# Shaping a nanobody for an Rrf2 family regulator

The starting design is a 120-residue nanobody that has no settled position on its target, a bacterial transcriptional regulator of the Rrf2 family. However plausible they look, all structures and binding effects here are computed, not measured.

Target sequence: MAQITPKKNQYALRAVFELAKHQGRGPTKICHIADAQAIPARFLEVILSKLKHSGLIDSKRGFTGGYFLTRSPDQITVGDIMSFMQGPTLTAGCAACLSKVNCPSGRRGCAFSSMWNRVNRAIFKVYDETTIQDLLENDRQLQGKRRQSATRASQTKQGHRL

Starting nanobody: DVQLVESGGGLVQAGGSLRLSCAASGFDFEGYYMYWGRQAPGKGREWVSGIRPFSGRTAYASSVKGRFTISRDNAKNTLYLQMNNLKPEDTALYYCARGRVFTPDQIDYWGQGTQVTVSS

Modelled complex:
């Protein structure tokens, strides 16, 4: 399966999503985030430290400490996270441009650049239109569907027994 | 060579309107968070409004919400601030700014500013 988003960006999104689930319940421990979202703990430490520089999350020291969002999930877009984690480089593009080596266009400019710019604009349009609150609502709907399916499956098996 | 050049300031009576412009050059304007800030005489700098790249979703300080409108024209690389129902307390030097993230403390370039003076 093609992956256009680096793992660090995907893990950053998962980490923010987990913090959003706990909005209003105090800080969330890093080990909880790692376990809940299946993120390697070493990687998560680096990602959370970087995310603090965005101002989207903060931390509190001590026994009751952990990480928390600095604003409501409906005020954070997926684009806010992806733009910060990606930096100035394009999300999609030619390997030579992304790695900045072996570009045949050199000093003339790239014939493909307007196409790649259009691709990235389309990606970030979707990211910027999607809030963390939207993702929370999608998750809640999926939890409801799984409970309905499990209940229906249990009722079907129970009805076949004598 | 990044440049942000503000214009459209001036003297206006209370209740009046002004439209500020910020001409941007030297960077991929559409990909940046853009902001307006202001600094009144004898006071610190205040964040006024911001607009996200691509989607164009906006945010406002409570003091200007409902009166000011931020917008951008990516084809012209220009940021705007429409200011309506101006009050004497809106008197300030208004700055255009850019950033990579939607946090005011991560702004990486400011313009020189344009003066807005609202007389009573």
């Amino acid at each position: 399966m093609a992956q256009i988003t680096p793992k660090k960006n995907q893990y950053a999104l998962r980490a923010v999503f987990e913090l959003a689930k706990h909005q209003g319940r105090g800080p969330t421990k890093i080990c909880h985030i790692a376990d809940a979202q299946a993120i390697p703990a070493r990687f998560l430490e680096v990602i959370l430290s970087k995310l603090k520089h965005s101002g989207l999350i903060d931390s509190k020291r001590g026994f009751t400490g952990g990480y928390f969002l600095t604003r409501s999930p409906d005020q954070i877009t997926v684009g806010d996270i992806m733009s910060f984690m990606q930096g100035p480089t394009l999300t999609a593009g030619c390997a030579a441009c992304l790695s900045k080596v072996n570009c045949p266009s050199g000093r003339r400019g790239c014939a493909f650049s307007s196409m790649w710019n259009r691709v990235n604009r389309a990606i970030f349009k979707v990211y910027d239109e999607t809030t963390i609150q939207d993702l929370l609502e999608n998750d809640r709907q999926l939890q409801g569907k799984r409970r309905q399916s499990a209940t229906r499956a249990s009722q079907t098996k129970q009805g076949h027994r004598l | 060579d990044v440049q942000l050049v503000e214009s459209g300031g001036g003297l206006v009576q209370a209740g009046g309107s002004l439209r500020l412009s910020c001409a941007a050059s030297g960077f991929d304007f559409e990909g940046y968070y853009m902001y307006w800030g202001r600094q009144a005489p004898g006071k610190g700098r205040e964040w006024v409004s911001g607009i996200r790249p691509f989607s164009g979703r906006t945010a406002y300080a409570s003091s200007v919400k409902g009166r000011f409108t931020i917008s951008r024209d990516n084809a012209k690389n220009t940021l705007y601030l429409q200011m309506n129902n101006l009050k004497p307390e809106d008197t300030a030097l208004y700055y255009c700014a850019r950033g990579r993230v939607f946090t005011p403390d991560q702004i990486d370039y400011w313009g020189q500013g344009t003066q807005v003076t609202v007389s009573s």

Numbering runs sequentially along each chain, without an antibody scheme. Residues belong to the nanobody unless marked as the target's. Each round tests substitutions in the binding loops (CDR1, CDR2 and CDR3) against the current lead, the best design so far.

## Across the three loops

Problem: In round 1, does binding get worse or better with R100N/T103G?

Solution: Worse, by prediction. CDR3 gives up a positive charge and trades threonine for flexible glycine. Neither design can be placed reliably on the target, so contacts offer no explanation.

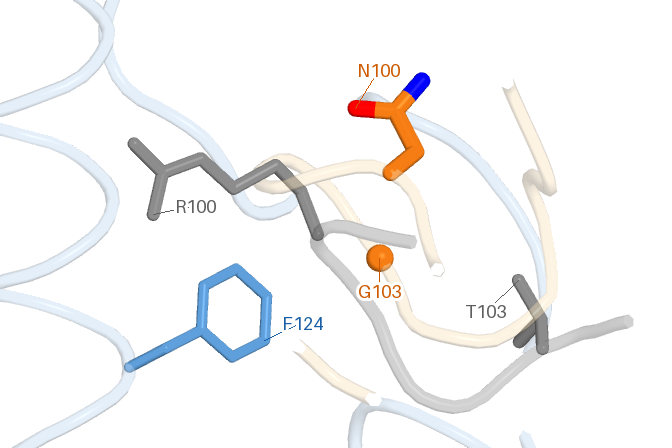
R100N/T103G near target F124, with the old binder laid onto the new pose; old side chains are gray, new ones orange and target residues blue. In every panel, a dashed line is a polar contact in that particular model; the text goes by what most predictions agree on, which may be fewer bonds.

Problem: Which way does affinity move with F54G in round 2?

Solution: Downward, in the model. Glycine removes an aromatic ring from CDR2 and may loosen the loop, but both poses are too uncertain to identify a lost contact.

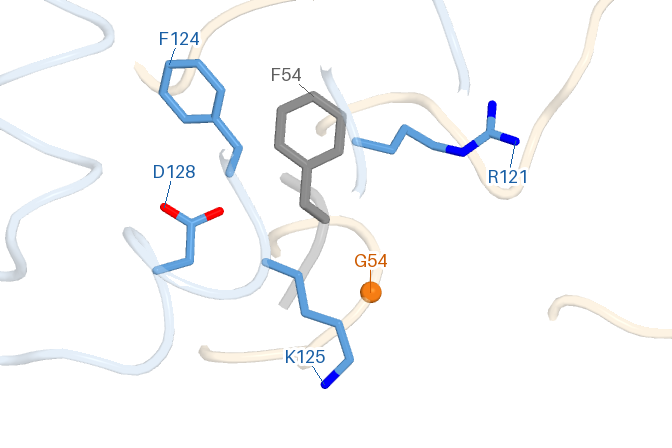
F54G with target R121, F124, K125 and D128.

Problem: Does G31F, in round 3, leave binding intact?

Solution: Yes, and it is predicted to improve it. The nanobody now takes a defined pose, with F31 in CDR1 resting against N120 and F124 on a target helix. The ring probably supplies a nonpolar surface that glycine cannot offer. G31F is carried forward.

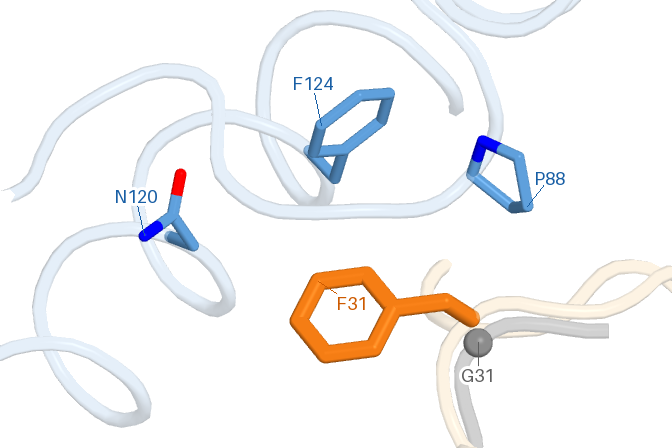
G31F with target P88, N120 and F124.

## CDR2 and CDR3 along the target's helices

Problem: Round 4 introduces V101T. What happens to binding?

Solution: Predicted binding stays about the same, and the current lead keeps valine. Both residues sit against target F84 from CDR3. Threonine has valine's branched shape with a hydroxyl replacing one methyl, so shape may matter more here than being strictly nonpolar.

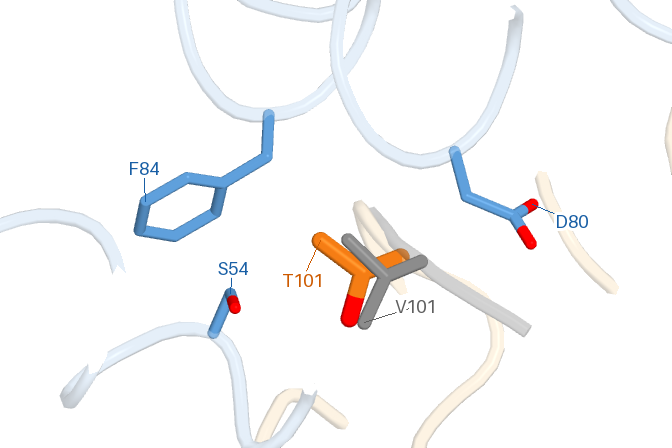
V101T with target S54, D80 and F84.

Problem: Is round 5's F54E variant worse at binding than the current lead?

Solution: Yes, far worse by prediction. F54 lies against target R121, F124 and K125, while its backbone hydrogen-bonds to target D128. With glutamate, no reliable pose remains. The two basic neighbors might seem to invite an acid, but their long hydrocarbon stems and the target's ring probably form a surface better suited to phenylalanine. That would also fit the setback with glycine.

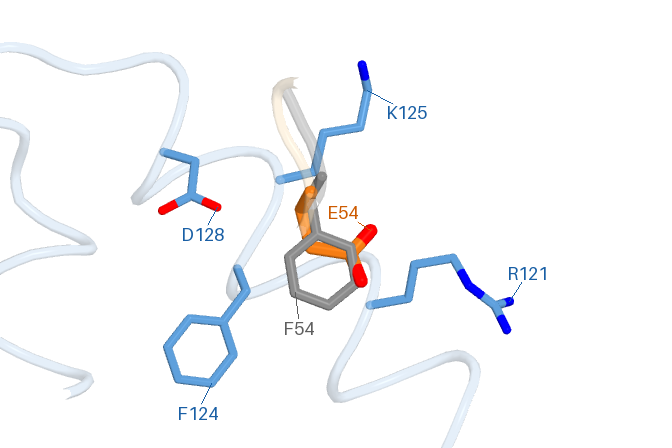
F54E with target R121, F124, K125 and D128.

Problem: In round 6, does R100Q make binding worse or better?

Solution: Worse is the expected result. R100 makes a backbone hydrogen bond to target S83, and the glutamine variant has no dependable placement. Glutamine has the same backbone, so that bond alone does not explain the preference for arginine.

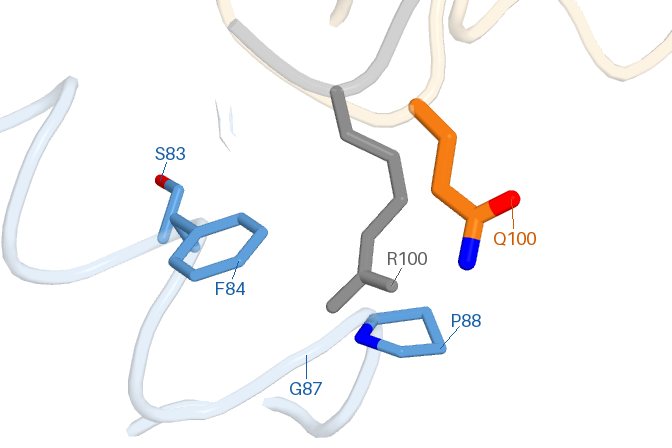
R100Q with target S83, F84, G87 and P88.

Problem: Where does affinity go with S55T/Q106D in round 7?

Solution: Steeply downward, as computed. S55 sits against target D128, and Q106 grazes target H53 and S54; after the change, the pose is unresolved. An extra methyl might crowd CDR2, or a shorter, charged side chain might suit CDR3 poorly. The pair does not tell us which.

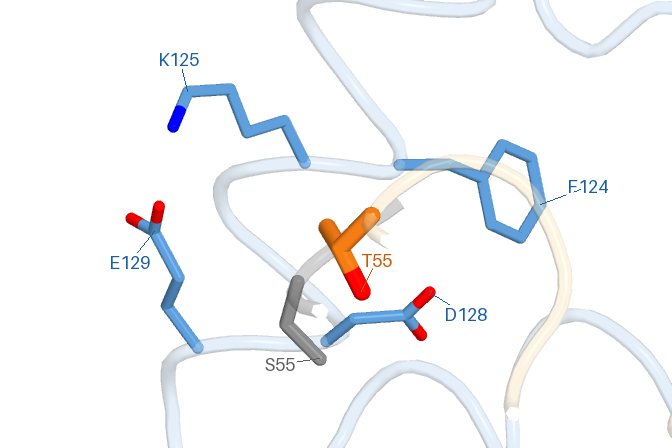
S55T with target F124, K125, D128 and E129.

Problem: Does binding survive R100N/Q106D unharmed in round 8?

Solution: No, it is predicted to suffer badly. The current lead has R100's backbone bond to target S83 and Q106's light touch on target H53 and S54, while the variant finds no clear seat. CDR3 becomes more negative, which may be unfavorable near target D80, but neither substitution is tested alone.

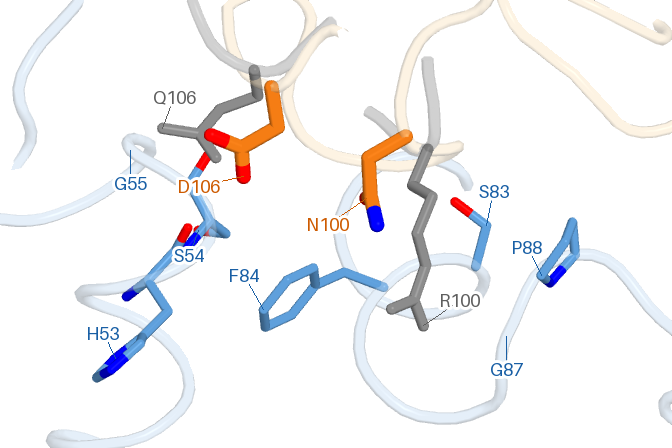
R100N/Q106D laid onto the earlier pose, with target H53, S54, S83 and F84.

Problem: Round 9 brings in R57Y/D105E. What happens to binding?

Solution: Predicted binding increases, and both substitutions are carried forward. In CDR2, R57 only brushes target D74 and T131, and Y57 only brushes target Q75. Neither acid at 105 holds a steady contact at this stage.

The clearer changes lie elsewhere: R52 gains a hydrogen bond to target T77, V101 gains packing against target L56, and Y33 loses its packing against target D80. The pair may help by subtly reseating the loops, though neither substitution can claim the credit.

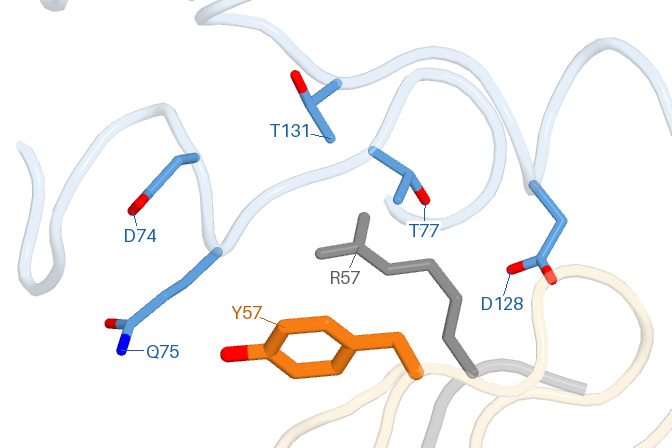
R57Y with target D74, Q75, T77, D128 and T131.

Problem: Does round 10's R52L/S55R variant bind less well than the current lead?

Solution: Yes, far less well in the model. R52 hydrogen-bonds to target T77 and the backbone of target Q75, packs against target T77 and D128, and forms a salt bridge with target D80. S55 bonds to target D128 through both backbone and side chain. The variant has no trustworthy pose. Leucine cannot reproduce arginine's polar network, and arginine may be too bulky for serine's place; either could contribute.

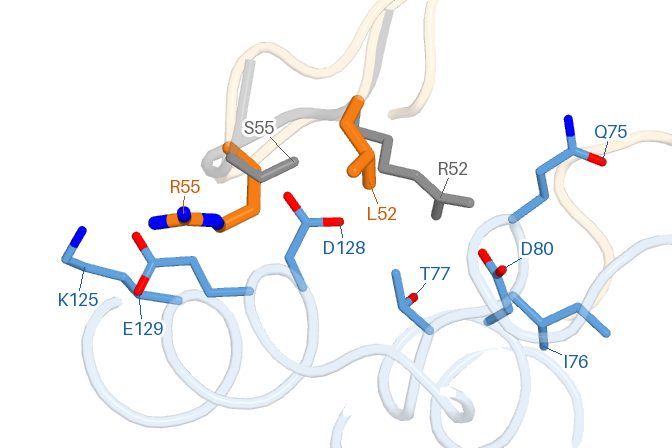
R52L/S55R laid onto the earlier pose, with target Q75, T77, D80 and D128.

## Around CDR1

Problem: In round 11, is binding worse or better with F31Y/F102Y?

Solution: Worse, the prediction says. Y31 keeps phenylalanine's packing against target N120, R121 and F124 and adds a hydrogen bond to the backbone of target R121. In CDR3, Y102 keeps the backbone bond to target R71. These contacts do not explain the decline. One of the new hydroxyls may lose more by leaving water than it gains at the interface.

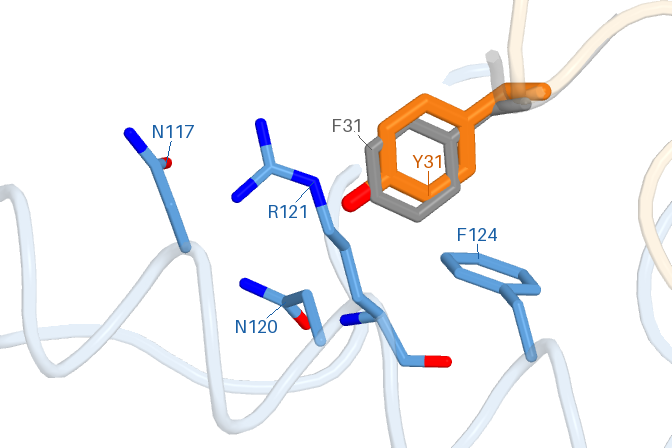
F31Y with target N117, N120, R121 and F124.

Problem: Which way does E30D move affinity in round 12?

Solution: Nowhere much; computed affinity stays put, and E30 remains. Both acids lie against target R121 and form a salt bridge with it. The flexible arginine can probably accommodate a partner one carbon shorter.

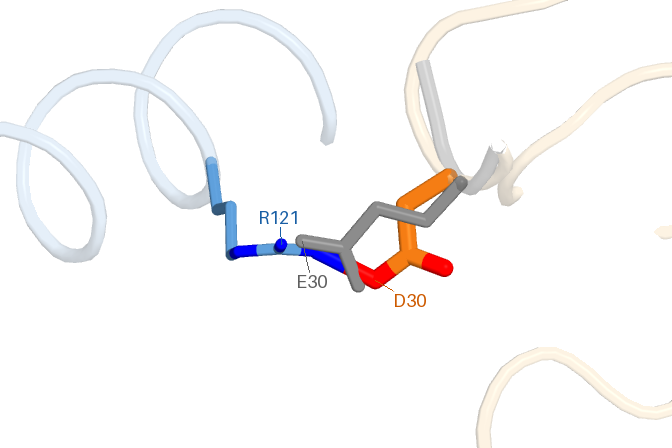
E30D with target R121.

Problem: Does round 13's Y33N leave binding intact?

Solution: Yes, and predicted binding improves greatly, so Y33N joins the current lead. Y33 hydrogen-bonds to both the backbone and side chain of target D80, whereas N33 scarcely reaches it. Losing bonds does not account for a gain. One possibility is that tyrosine crowds target D80, which R52 also engages, and the smaller asparagine leaves more room.

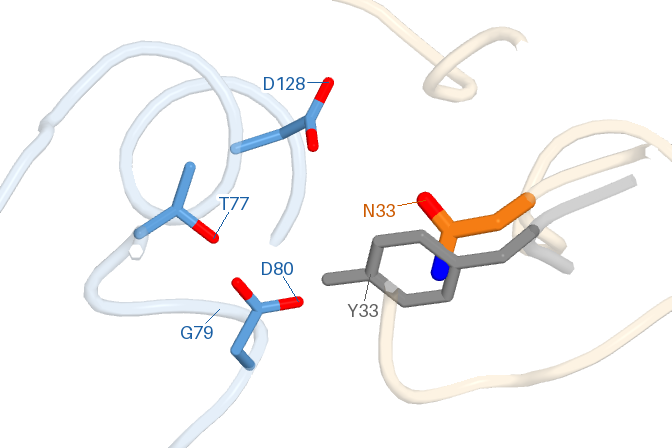
Y33N with target T77, G79, D80 and D128.

## The surface around target D80

Problem: Suppose R52Y goes in for round 14. What happens to binding?

Solution: Modelled binding decreases sharply. Arginine links target Q75, T77, D80 and D128, while the tyrosine variant has no well-defined pose. Because this substitution comes alone, it shows that position 52 matters in its own right. The likely reason is that a rigid, neutral ring cannot replace the salt bridge to target D80 or arginine's spread of hydrogen bonds.

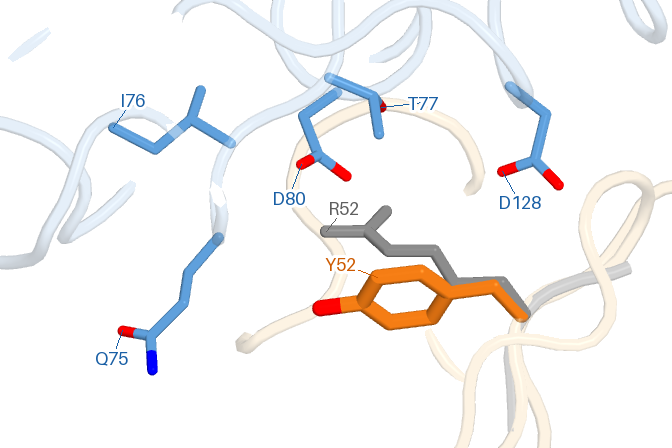
R52Y laid onto the earlier pose, with target Q75, I76, T77, D80 and D128.

Problem: Is R52T/F54N, in round 15, a poorer binder than the current lead?

Solution: Yes, it is expected to be much poorer, and its placement becomes uncertain. Threonine is neutral and probably too short for R52's network. Asparagine removes the ring that lies across target R121, F124, K125 and D128. Both changes echo earlier losses at these positions, although their shares cannot be separated.

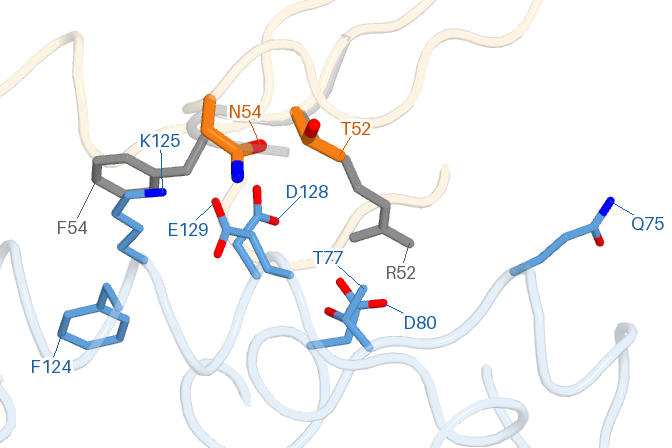
R52T/F54N laid onto the earlier pose, with target T77, D80, F124, K125 and D128.

Problem: Does binding get worse or better with R52K/R100H in round 16?

Solution: Far worse, by prediction, with no convincing pose. Lysine keeps the positive charge but lacks the flat, branched tip that probably lets R52 engage target Q75, T77 and D80 together. R100 now only skims target D80, S83, G87 and F124. Still, replacing it alone is unfavorable in round 6, so lysine cannot take all the blame.

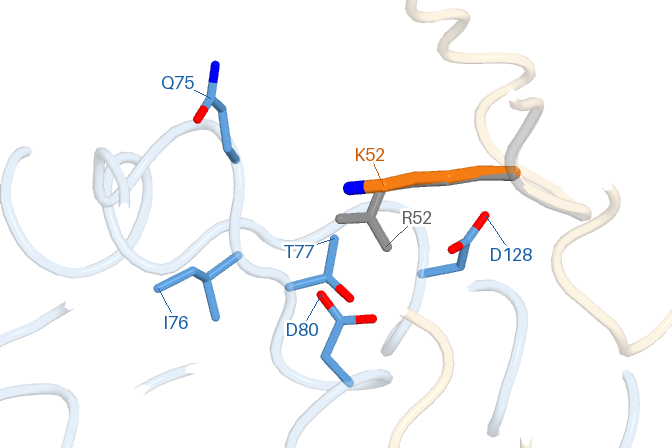
R52K laid onto the earlier pose, with target Q75, I76, T77, D80 and D128.

Problem: In which direction does V101G take affinity in round 17?

Solution: Downward, as modelled, so valine stays. V101 nestles against target L56, D80 and F84, while glycine retains only a faint contact with target D80. Q106 also loses its hydrogen bond to the backbone of target H53. Given that threonine is tolerated, this spot seems to need a compact, branched side chain to fill it.

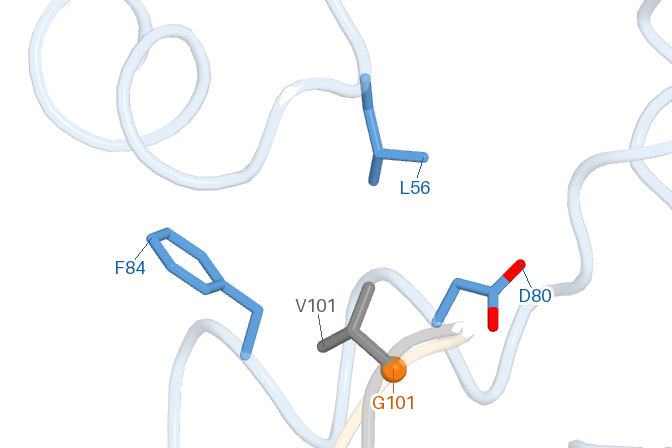
V101G with target L56, D80 and F84.

## What this target wants

The best design overall is the round 13 variant, carrying G31F/Y33N/R57Y/D105E. It is predicted to bind far better than the start, with moderate confidence in its modelled interface.

Final nanobody: DVQLVESGGGLVQAGGSLRLSCAASGFDFEFYNMYWGRQAPGKGREWVSGIRPFSGYTAYASSVKGRFTISRDNAKNTLYLQMNNLKPEDTALYYCARGRVFTPEQIDYWGQGTQVTVSS

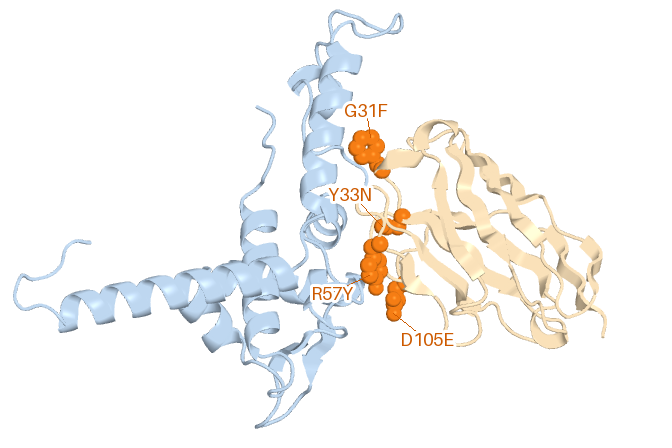
The whole final complex, with the target pale blue, the binder pale orange and side chains that differ from the start as orange spheres.

The predictions favor an interface anchored by CDR2. They call for arginine at 52 to engage target Q75, T77 and D80, and for phenylalanine at both 54 and CDR1's position 31 to cover the helical surface around target F124. Serine at 55 bonds to target D128, though its larger replacements are tested only in pairs. At 30, either acid can partner target R121.

In CDR3, they favor a small branched residue at 101 against target F84, and keeping arginine at 100 despite its light contacts. F102, T103 and Q106 add hydrogen bonds involving backbone atoms. Nearby in CDR1, asparagine is much preferred to tyrosine at 33, while Y57 and E105 are supported only as a pair.

The predictions argue against glycine at 31, 54 or 101, an acid at 54, and replacing R52. Both variants with aspartate at 106 also fare poorly. Extra hydrogen bonds are an unreliable guide here: tyrosine supplies them at 31 and at 33, yet in each case the design without it has the better predicted binding.